A glutamate just past a proline-rich loop is the landmark of this site on a Pseudomonas tail fiber assembly protein. It lies on an acidic helix, in a surface that also includes a second helix and a short strand.

Target sequence: MTNVFFSASTLGFYPAEDQALYEEAGSWPTDAKLLVDPLATLYWKVSAPPGKQLGANSAGEPVWVDPPAPSPEEVLITNSSERDRLLGIATLAIAPLQDALDLEDAKDEDIALLKSWKQYRVAVNRVLLNNPLPVWPEQP

Starting minibinder, 75 residues: SETVYELRRRRQREEHRRILREAKRRLEEAGIESEKIRKVIEMIKDELDSGAAGQNPEISVLAVAILKAKRKAKQ

The two are predicted to dock like this:
Amino acid sequence: MTNVFFSASTLGFYPAEDQALYEEAGSWPTDAKLLVDPLATLYWKVSAPPGKQLGANSAGEPVWVDPPAPSPEEVLITNSSERDRLLGIATLAIAPLQDALDLEDAKDEDIALLKSWKQYRVAVNRVLLNNPLPVWPEQP
Amino acid sequence: SETVYELRRRRQREEHRRILREAKRRLEEAGIESEKIRKVIEMIKDELDSGAAGQNPEISVLAVAILKAKRKAKQ
């Protein structure tokens, strides 16, 4: 028998032997619920399955749940990072082609490729970063 | 680039490091000797790594760590 409480409000596990210590600290949750055997063994000190995280059901018991949808802030951060990565790739591809053109040493295939990369870079920069399901343009 | 999952994991690691630094600071302010501080910090780290403090560990872990450290310092 495992002697541990679970709090849905904190998503935390609290060993019964430490209850007095938590109460002295003012940190014992008011919704602490003593777990019965299979719940403690299944969830306490157990890594979540891939793609899951710890949550609580309406009975105040631990369960594995899907992660929440990305927040607007998380969407902006991750989309900005992807855009910056793609802009960097495009810029590195463009530089030698533009140099060849500037030096009057570009072949027709270089000019066509340069145009395609520039079109790509313009399109990448126009993707809305606040869109949680952005569609990035296809690279040349 | 960094996925939402990777961003969340990185932020969790950053938060755990912040909690450990704050715990160490409070133990130092309480006059606890360095070796006992090290032991308490390892105990807190084990609780964070195991998930025992849940997904919002800050206040309860810090409070319990401080009280455990004060109790061990008197031994």
């Amino acid at each position: 028998m495992t002697n541990v409480f679970f709090s849905a409000s904190t998503l935390g596990f609290y060993p019964a032997e430490d209850q007095a210590l938590y109460e002295e600290a003012g940190s014992w949750p008011t919704d602490a619920k003593l777990l019965v055997d299979p719940l403690a063994t299944l969830y306490w000190k157990v890594s979540a399955p891939p793609g899951k995280q710890l949550g609580a059901n309406s009975a105040g018991e631990p369960v594995w749940v899907d992660p929440p949808a990305p927040s607007p802030e998380e969407v902006l951060i991750t989309n900005s990072s992807e855009r910056d990565r793609l802009l960097g790739i495009a810029t590195l591809a463009i530089a030698p082609l533009q140099d060849a053109l500037d030096l009057e040493d570009a072949k027709d295939e270089d000019i066509a490729l340069l145009k395609s990369w520039k079109q790509y870079r313009v399109a990448v920069n126009r993707v809305l970063l606040n869109n949680p399901l952005p569609v990035w343009p296809e690279q040349p | 680039s960094e996925t939402v999952y990777e961003l969340r994991r990185r932020r969790q690691r950053e938060e755990h490091r912040r909690i450990l630094r704050e715990a160490k600071r409070r133990l130092e302010e309480a006059g606890i000797e360095s070796e006992k501080i090290r032991k308490v910090i390892e105990m807190i780290k084990d609780e964070l790594d195991s998930g025992a403090a849940g997904q919002n560990p800050e206040i309860s872990v810090l409070a319990v760590a401080i009280l455990k450290a004060k109790r061990k310092a008197k031994q």

All structures and effects described here come from computation, not experiment.

That glutamate, Glu74, faces the binder's helix 1, while the binder's helix 3 rests on target Leu21 and Tyr22. Each variant mutates the binder and is compared with the reference, the best design so far.

## Asn56→Gly and Val64→Gln

Asn56, in a binder loop, grazes target Thr10; Val64, in helix 3, packs against target Leu21 and Tyr22. The prediction for this pair is a large setback, with no reliable binding pose. A polar amide may suit that hydrophobic patch poorly, or glycine may loosen the loop.

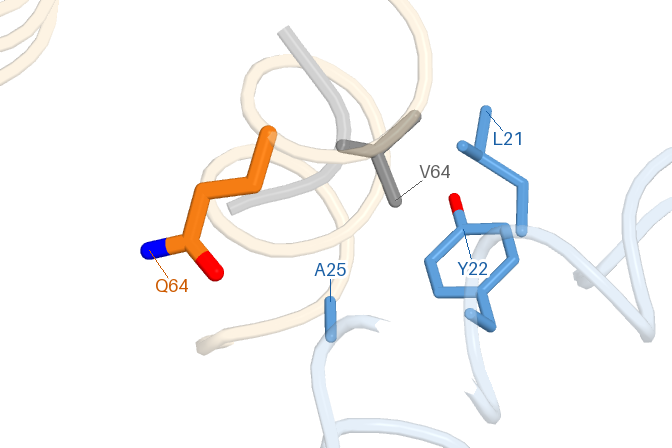
Val64→Gln laid onto the earlier design's pose near Leu21, Tyr22 and Ala25, with the old side chain gray, the new one orange and target residues blue. Each close-up shows one of several predicted models, with close polar atoms joined by dashes; the text goes by what most predictions agree on, which may be fewer bonds.

## Arg8→Tyr and Asn56→Gln

Arg8, in helix 1, forms a salt bridge with target Glu74 and hydrogen bonds to the backbone of target Pro68 and Ala69. Asn56 only brushes target Thr10. This variant is predicted to fall far short of the reference, and its placement is uncertain. Tyrosine lacks arginine's charge, a plausible cause, though both failed variants also alter Asn56.

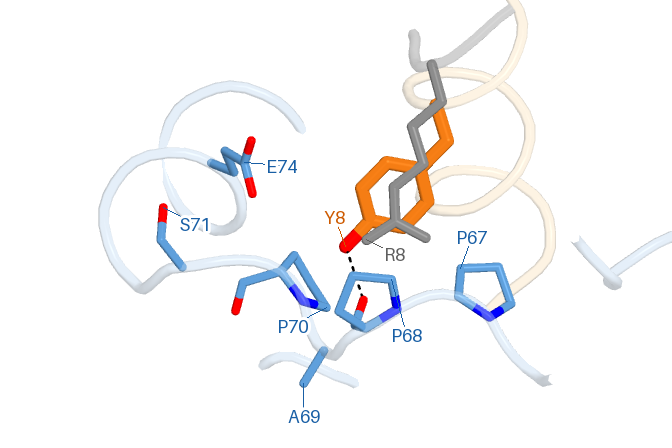
Arg8→Tyr beside target Pro68, Ala69 and Glu74.

## Val4→Leu and Ile59→Ala

Val4, in helix 1, rests on target Pro70 and Thr78; Ile59, in helix 3, skims target Ser27. Swapping in leucine and alanine leaves predicted binding about the same. Leu4 keeps Pro70 and trades Thr78 for Glu74, while Ala59 has no steady contact. The exchanges appear to balance, and the starting design remains the reference.

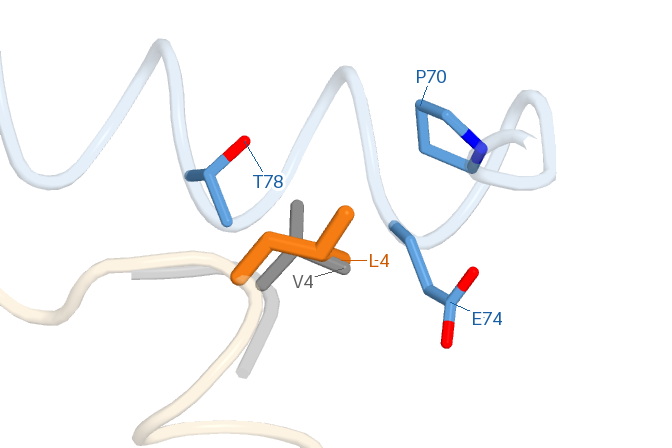
Val4→Leu with target Pro70, Glu74 and Thr78.

## Ser50→Thr and Ala63→Pro

Ser50, in helix 2, has no lasting target contact, and Ala63, in helix 3, lies lightly against target Ala25 and Ser27. One would expect this variant to bind more tightly, and it becomes the reference. Thr50 just reaches target Lys45 and Val46, while Pro63 keeps alanine's light contacts. Binder Asn56 and Ser60 gain hydrogen bonds to target Thr10 and Tyr22, respectively. The binder may be seated better, but neither mutation can be credited alone.

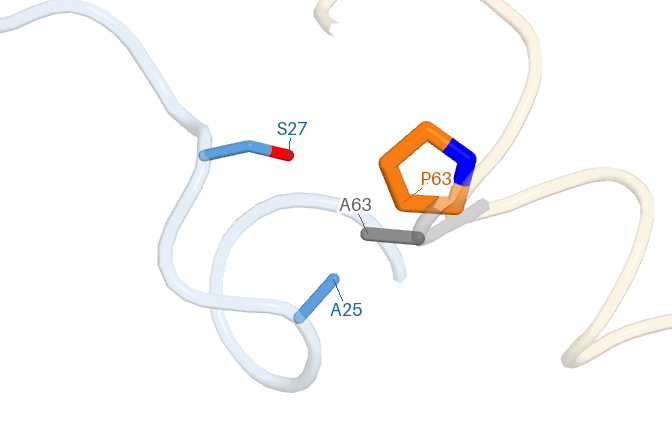
Ala63→Pro next to target Ala25 and Ser27.

## Ile59→Lys

Ile59 makes glancing contact with target Tyr14, Tyr22 and Ser27. With lysine, the binder is likely tighter in the model, and this mutation is carried forward. The Lys59 backbone hydrogen bonds to target Ser27. Binder Thr50 settles on target Lys45, and binder Ala52 and Gln55 pair backbone to backbone with target Phe13 and Thr10, as earlier loop bonds give way. No salt bridge appears at Lys59, so the benefit may lie in this rearrangement.

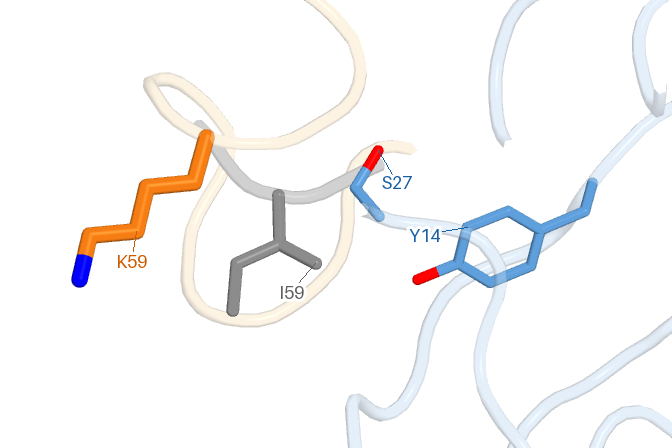
Ile59→Lys near target Tyr14 and Ser27.

## Pro63→Tyr and Lys68→Asn

Pro63 grazes target Ala25. Lys68, also in helix 3, forms a salt bridge with target Asp18 and packs on target Leu21. The computed result is a setback. Tyr63 adds no contact, and Asn68 keeps Leu21 but loses Asp18. That lost charge pair is a likely cost, despite a new one between binder Glu47 and target Lys45, although removing the proline may also matter.

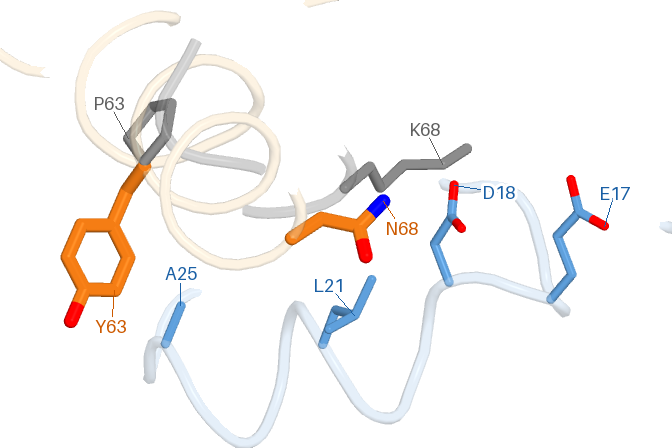
Lys68→Asn and Pro63→Tyr with target Asp18, Leu21 and Ala25.

## Arg8→Glu

In the reference, Arg8 links target Glu74 to the backbone of target Pro68. The binder carrying glutamate underperforms by a wide predicted margin. The pose shifts, Glu8 lies against target Pro67, and binder Val4 loses its packing. This single mutation isolates the position: a carboxylate cannot donate arginine's hydrogen bonds and is probably repelled by Glu74.

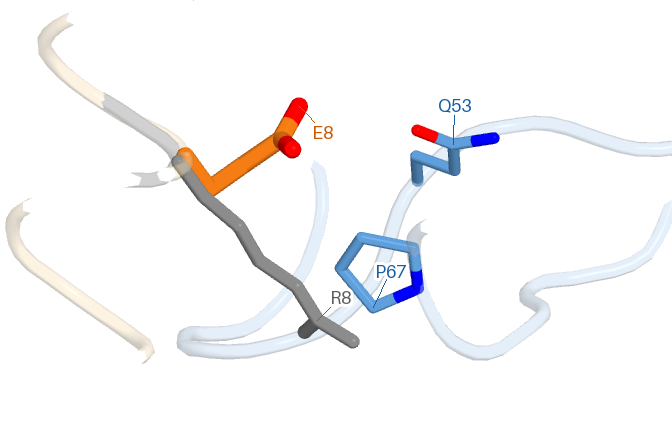
Arg8→Glu near target Gln53 and Pro67, with the old binder laid onto the new pose.

## Lys59→Pro and Leu67→Ala

Lys59 bonds through its backbone to target Ser27, and Leu67, in helix 3, packs against target Glu24. These substitutions leave a weaker predicted binder. Pro59 has no steady contact, Ala67 scarcely reaches target Leu21, and a salt bridge between binder Arg71 and target Glu24 disappears. Proline's constrained backbone or alanine's smaller surface could be responsible.

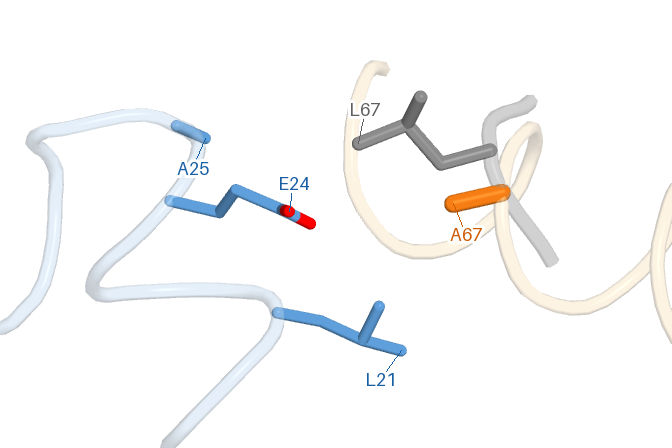
Leu67→Ala facing target Leu21, Glu24 and Ala25.

## Gln55→Ser

Gln55, in the loop before helix 3, packs on target Thr10 and Leu11 and shares a backbone hydrogen bond with Thr10. The serine variant is expected to bind about as tightly, so the reference stands. Ser55 gives up Leu11 but keeps Thr10, suggesting that the main chain matters more here than side-chain length.

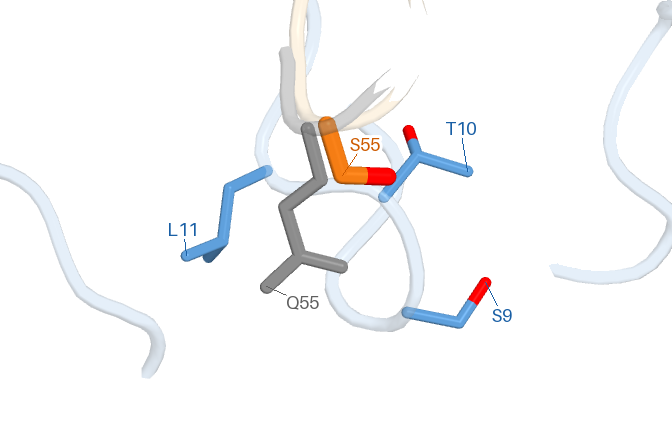
Gln55→Ser beside target Ser9, Thr10 and Leu11.

## Leu7→Ile and Ser60→Asn

Leu7, in helix 1, packs on target Thr78; Ser60, in helix 3, brushes target Tyr22 and Ser27. The model puts this variant on par with the reference, which stays. Ile7 moves to target Ile77, and Asn60 remains lightly engaged, so the conservative changes seem tolerated. Binder Lys59 loses its bond to target Ser27, hinting that this bond alone does not explain lysine's benefit.

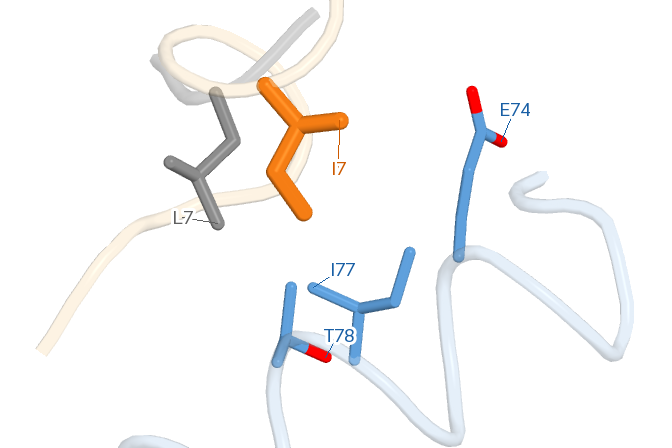
Leu7→Ile with target Glu74, Ile77 and Thr78.

## Arg8→His and Val64→Pro

Arg8 holds target Glu74 and Pro68, while Val64 covers target Leu21 and Tyr22. Together the mutations are a severe predicted setback, and no dependable pose emerges. Histidine is shorter than arginine and mostly uncharged, and a second proline beside Pro63 could distort helix 3. Either might suffice.

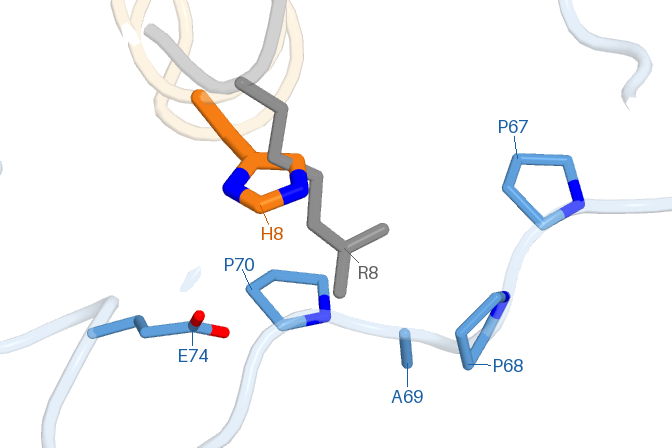
Arg8→His near target Pro68, Ala69 and Glu74.

## Val4→Asn and Leu67→Ala

Val4 contacts target Pro70, Glu74 and Thr78, and Leu67 rests on target Glu24. This variant matches the reference in predicted binding and is not adopted. Asn4 retains Pro70 and hydrogen bonds to Thr78. Ala67 again makes little contact, and binder Arg71 again loses its salt bridge. Unless asparagine compensates, this points to Pro59 as the main cost in the earlier Ala67 variant.

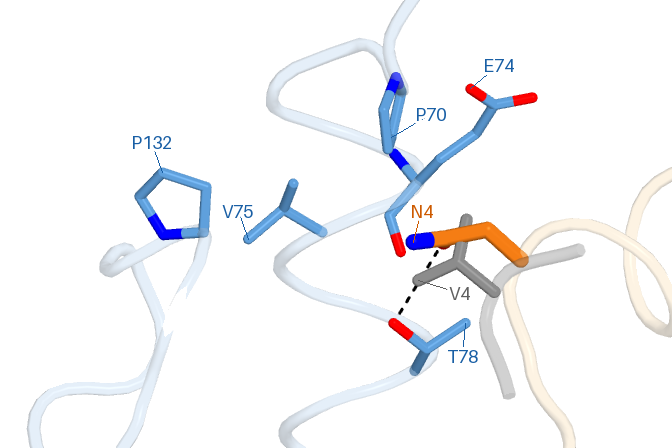
Val4→Asn with target Pro70, Glu74 and Thr78.

## Arg8→Phe and Leu67→Glu

Arg8 pairs with target Glu74, and Leu67 lies against target Glu24. Introducing phenylalanine and glutamate leaves a much weaker binder in the prediction. The pose shifts: Phe8 packs on target Gln53 and Pro67, and binder Arg11 takes over Glu74 without rescuing the design. Glu67 sits near the like charge of target Glu24, so both mutations plausibly contribute.

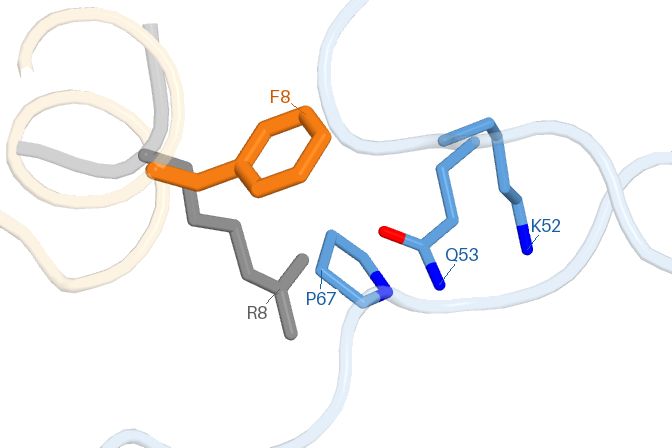
Arg8→Phe near target Lys52, Gln53 and Pro67, with the old binder laid onto the new pose.

## Val4→Tyr and Thr50→Glu

Val4 sits among target Pro70, Glu74 and Thr78, while Thr50 packs on target Lys45. One would expect about equal binding from this variant, and the reference is retained. Tyr4 keeps only Pro70. Glu50 packs on Lys45 without forming a salt bridge, which may be why the complementary charge brings no evident gain.

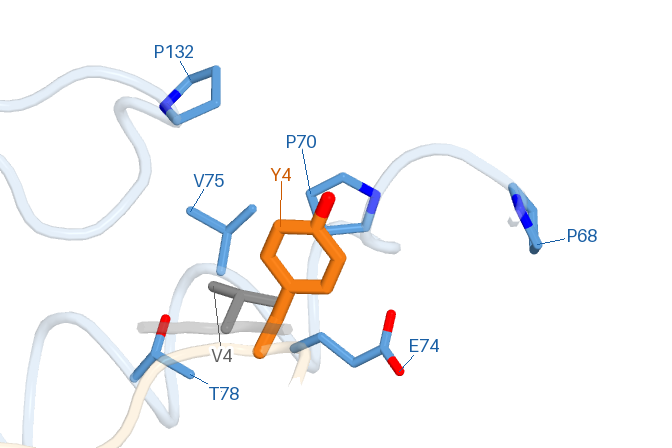
Val4→Tyr with target Pro70, Glu74 and Thr78.

## Gly54→Val and Lys68→Tyr

Gly54, in the binder loop, skims target Thr10, Leu11 and Gly12; Lys68 engages target Asp18 and Leu21. The modelled binder is likely looser than the reference. Tyr68 has no steady contact, Val54 grazes only Gly12, and binder Ala52 loses its backbone bond to target Phe13. Losing the Asp18 salt bridge again accompanies a decline, though valine may also strain the loop.

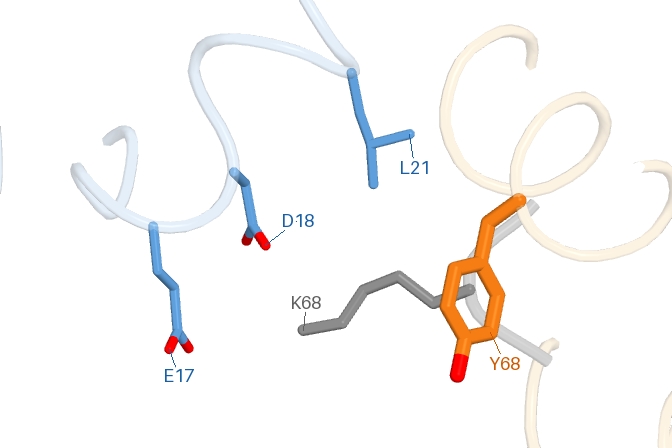
Lys68→Tyr near target Glu17, Asp18 and Leu21.

## Ala30→Leu and Lys74→Arg

Neither binder Ala30, in helix 1, nor binder Lys74, in helix 3, has a steady target contact. The pair is a predicted improvement and becomes the reference. The new residues also stay clear of the target, so contacts do not explain the gain; an effect on the binder's own fold is possible.

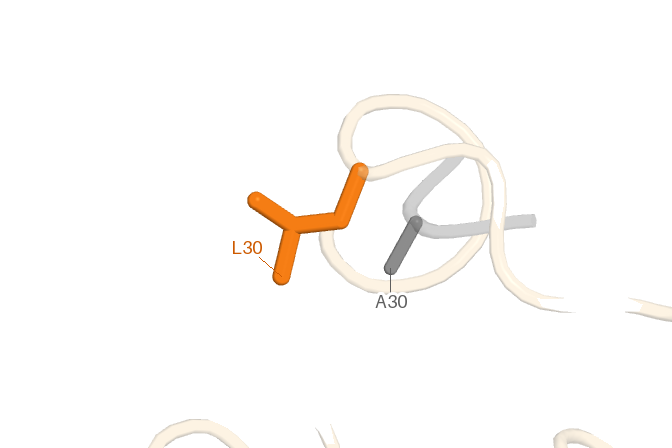
Ala30→Leu, with no target residue close enough to be drawn.

## What the target asks of a binder

The best design carries Ala30→Leu, Ser50→Thr, Ile59→Lys, Ala63→Pro and Lys74→Arg. Its modelled interface is confident, and it is predicted to bind far better than the starting design.

Final sequence: SETVYELRRRRQREEHRRILREAKRRLEELGIESEKIRKVIEMIKDELDTGAAGQNPEKSVLPVAILKAKRKARQ

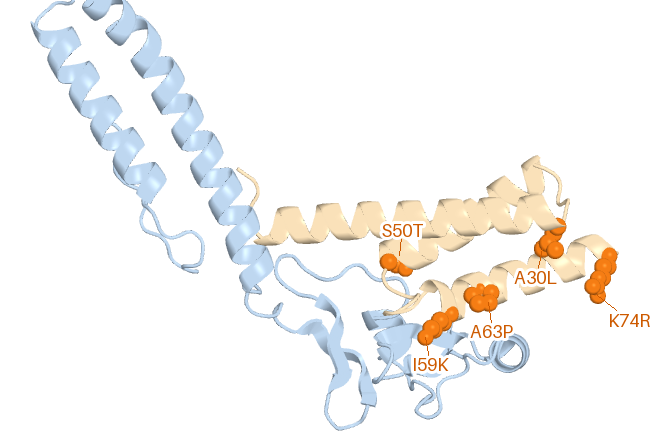
The final complex, with the target pale blue, the binder pale orange and the side chains that differ from the start as orange spheres.

Above all, the predictions favor arginine at binder position 8, joining target Glu74 to the backbone of the proline-rich loop. Every variant replacing it fares far worse, although only glutamate is tested alone. Binder Arg11, Lys68 and Arg71 meet target Glu73, Asp18 and Glu24, extending the pattern of positive side chains against an acidic surface.

They also favor lysine over isoleucine at binder position 59, and a loop whose backbone pairs with target Thr10 and Phe13. Hydrophobic Val64 on target Leu21 and Tyr22 is worth keeping, though it is never mutated alone. Binder positions 4 and 55 tolerate different sizes, and position 7 accepts either leucine or isoleucine.

The changes to avoid, on these predictions, are acidic side chains facing target Glu74 or Glu24, loss of the positive charge at binder position 68, and, more tentatively, proline at binder positions 59 or 64.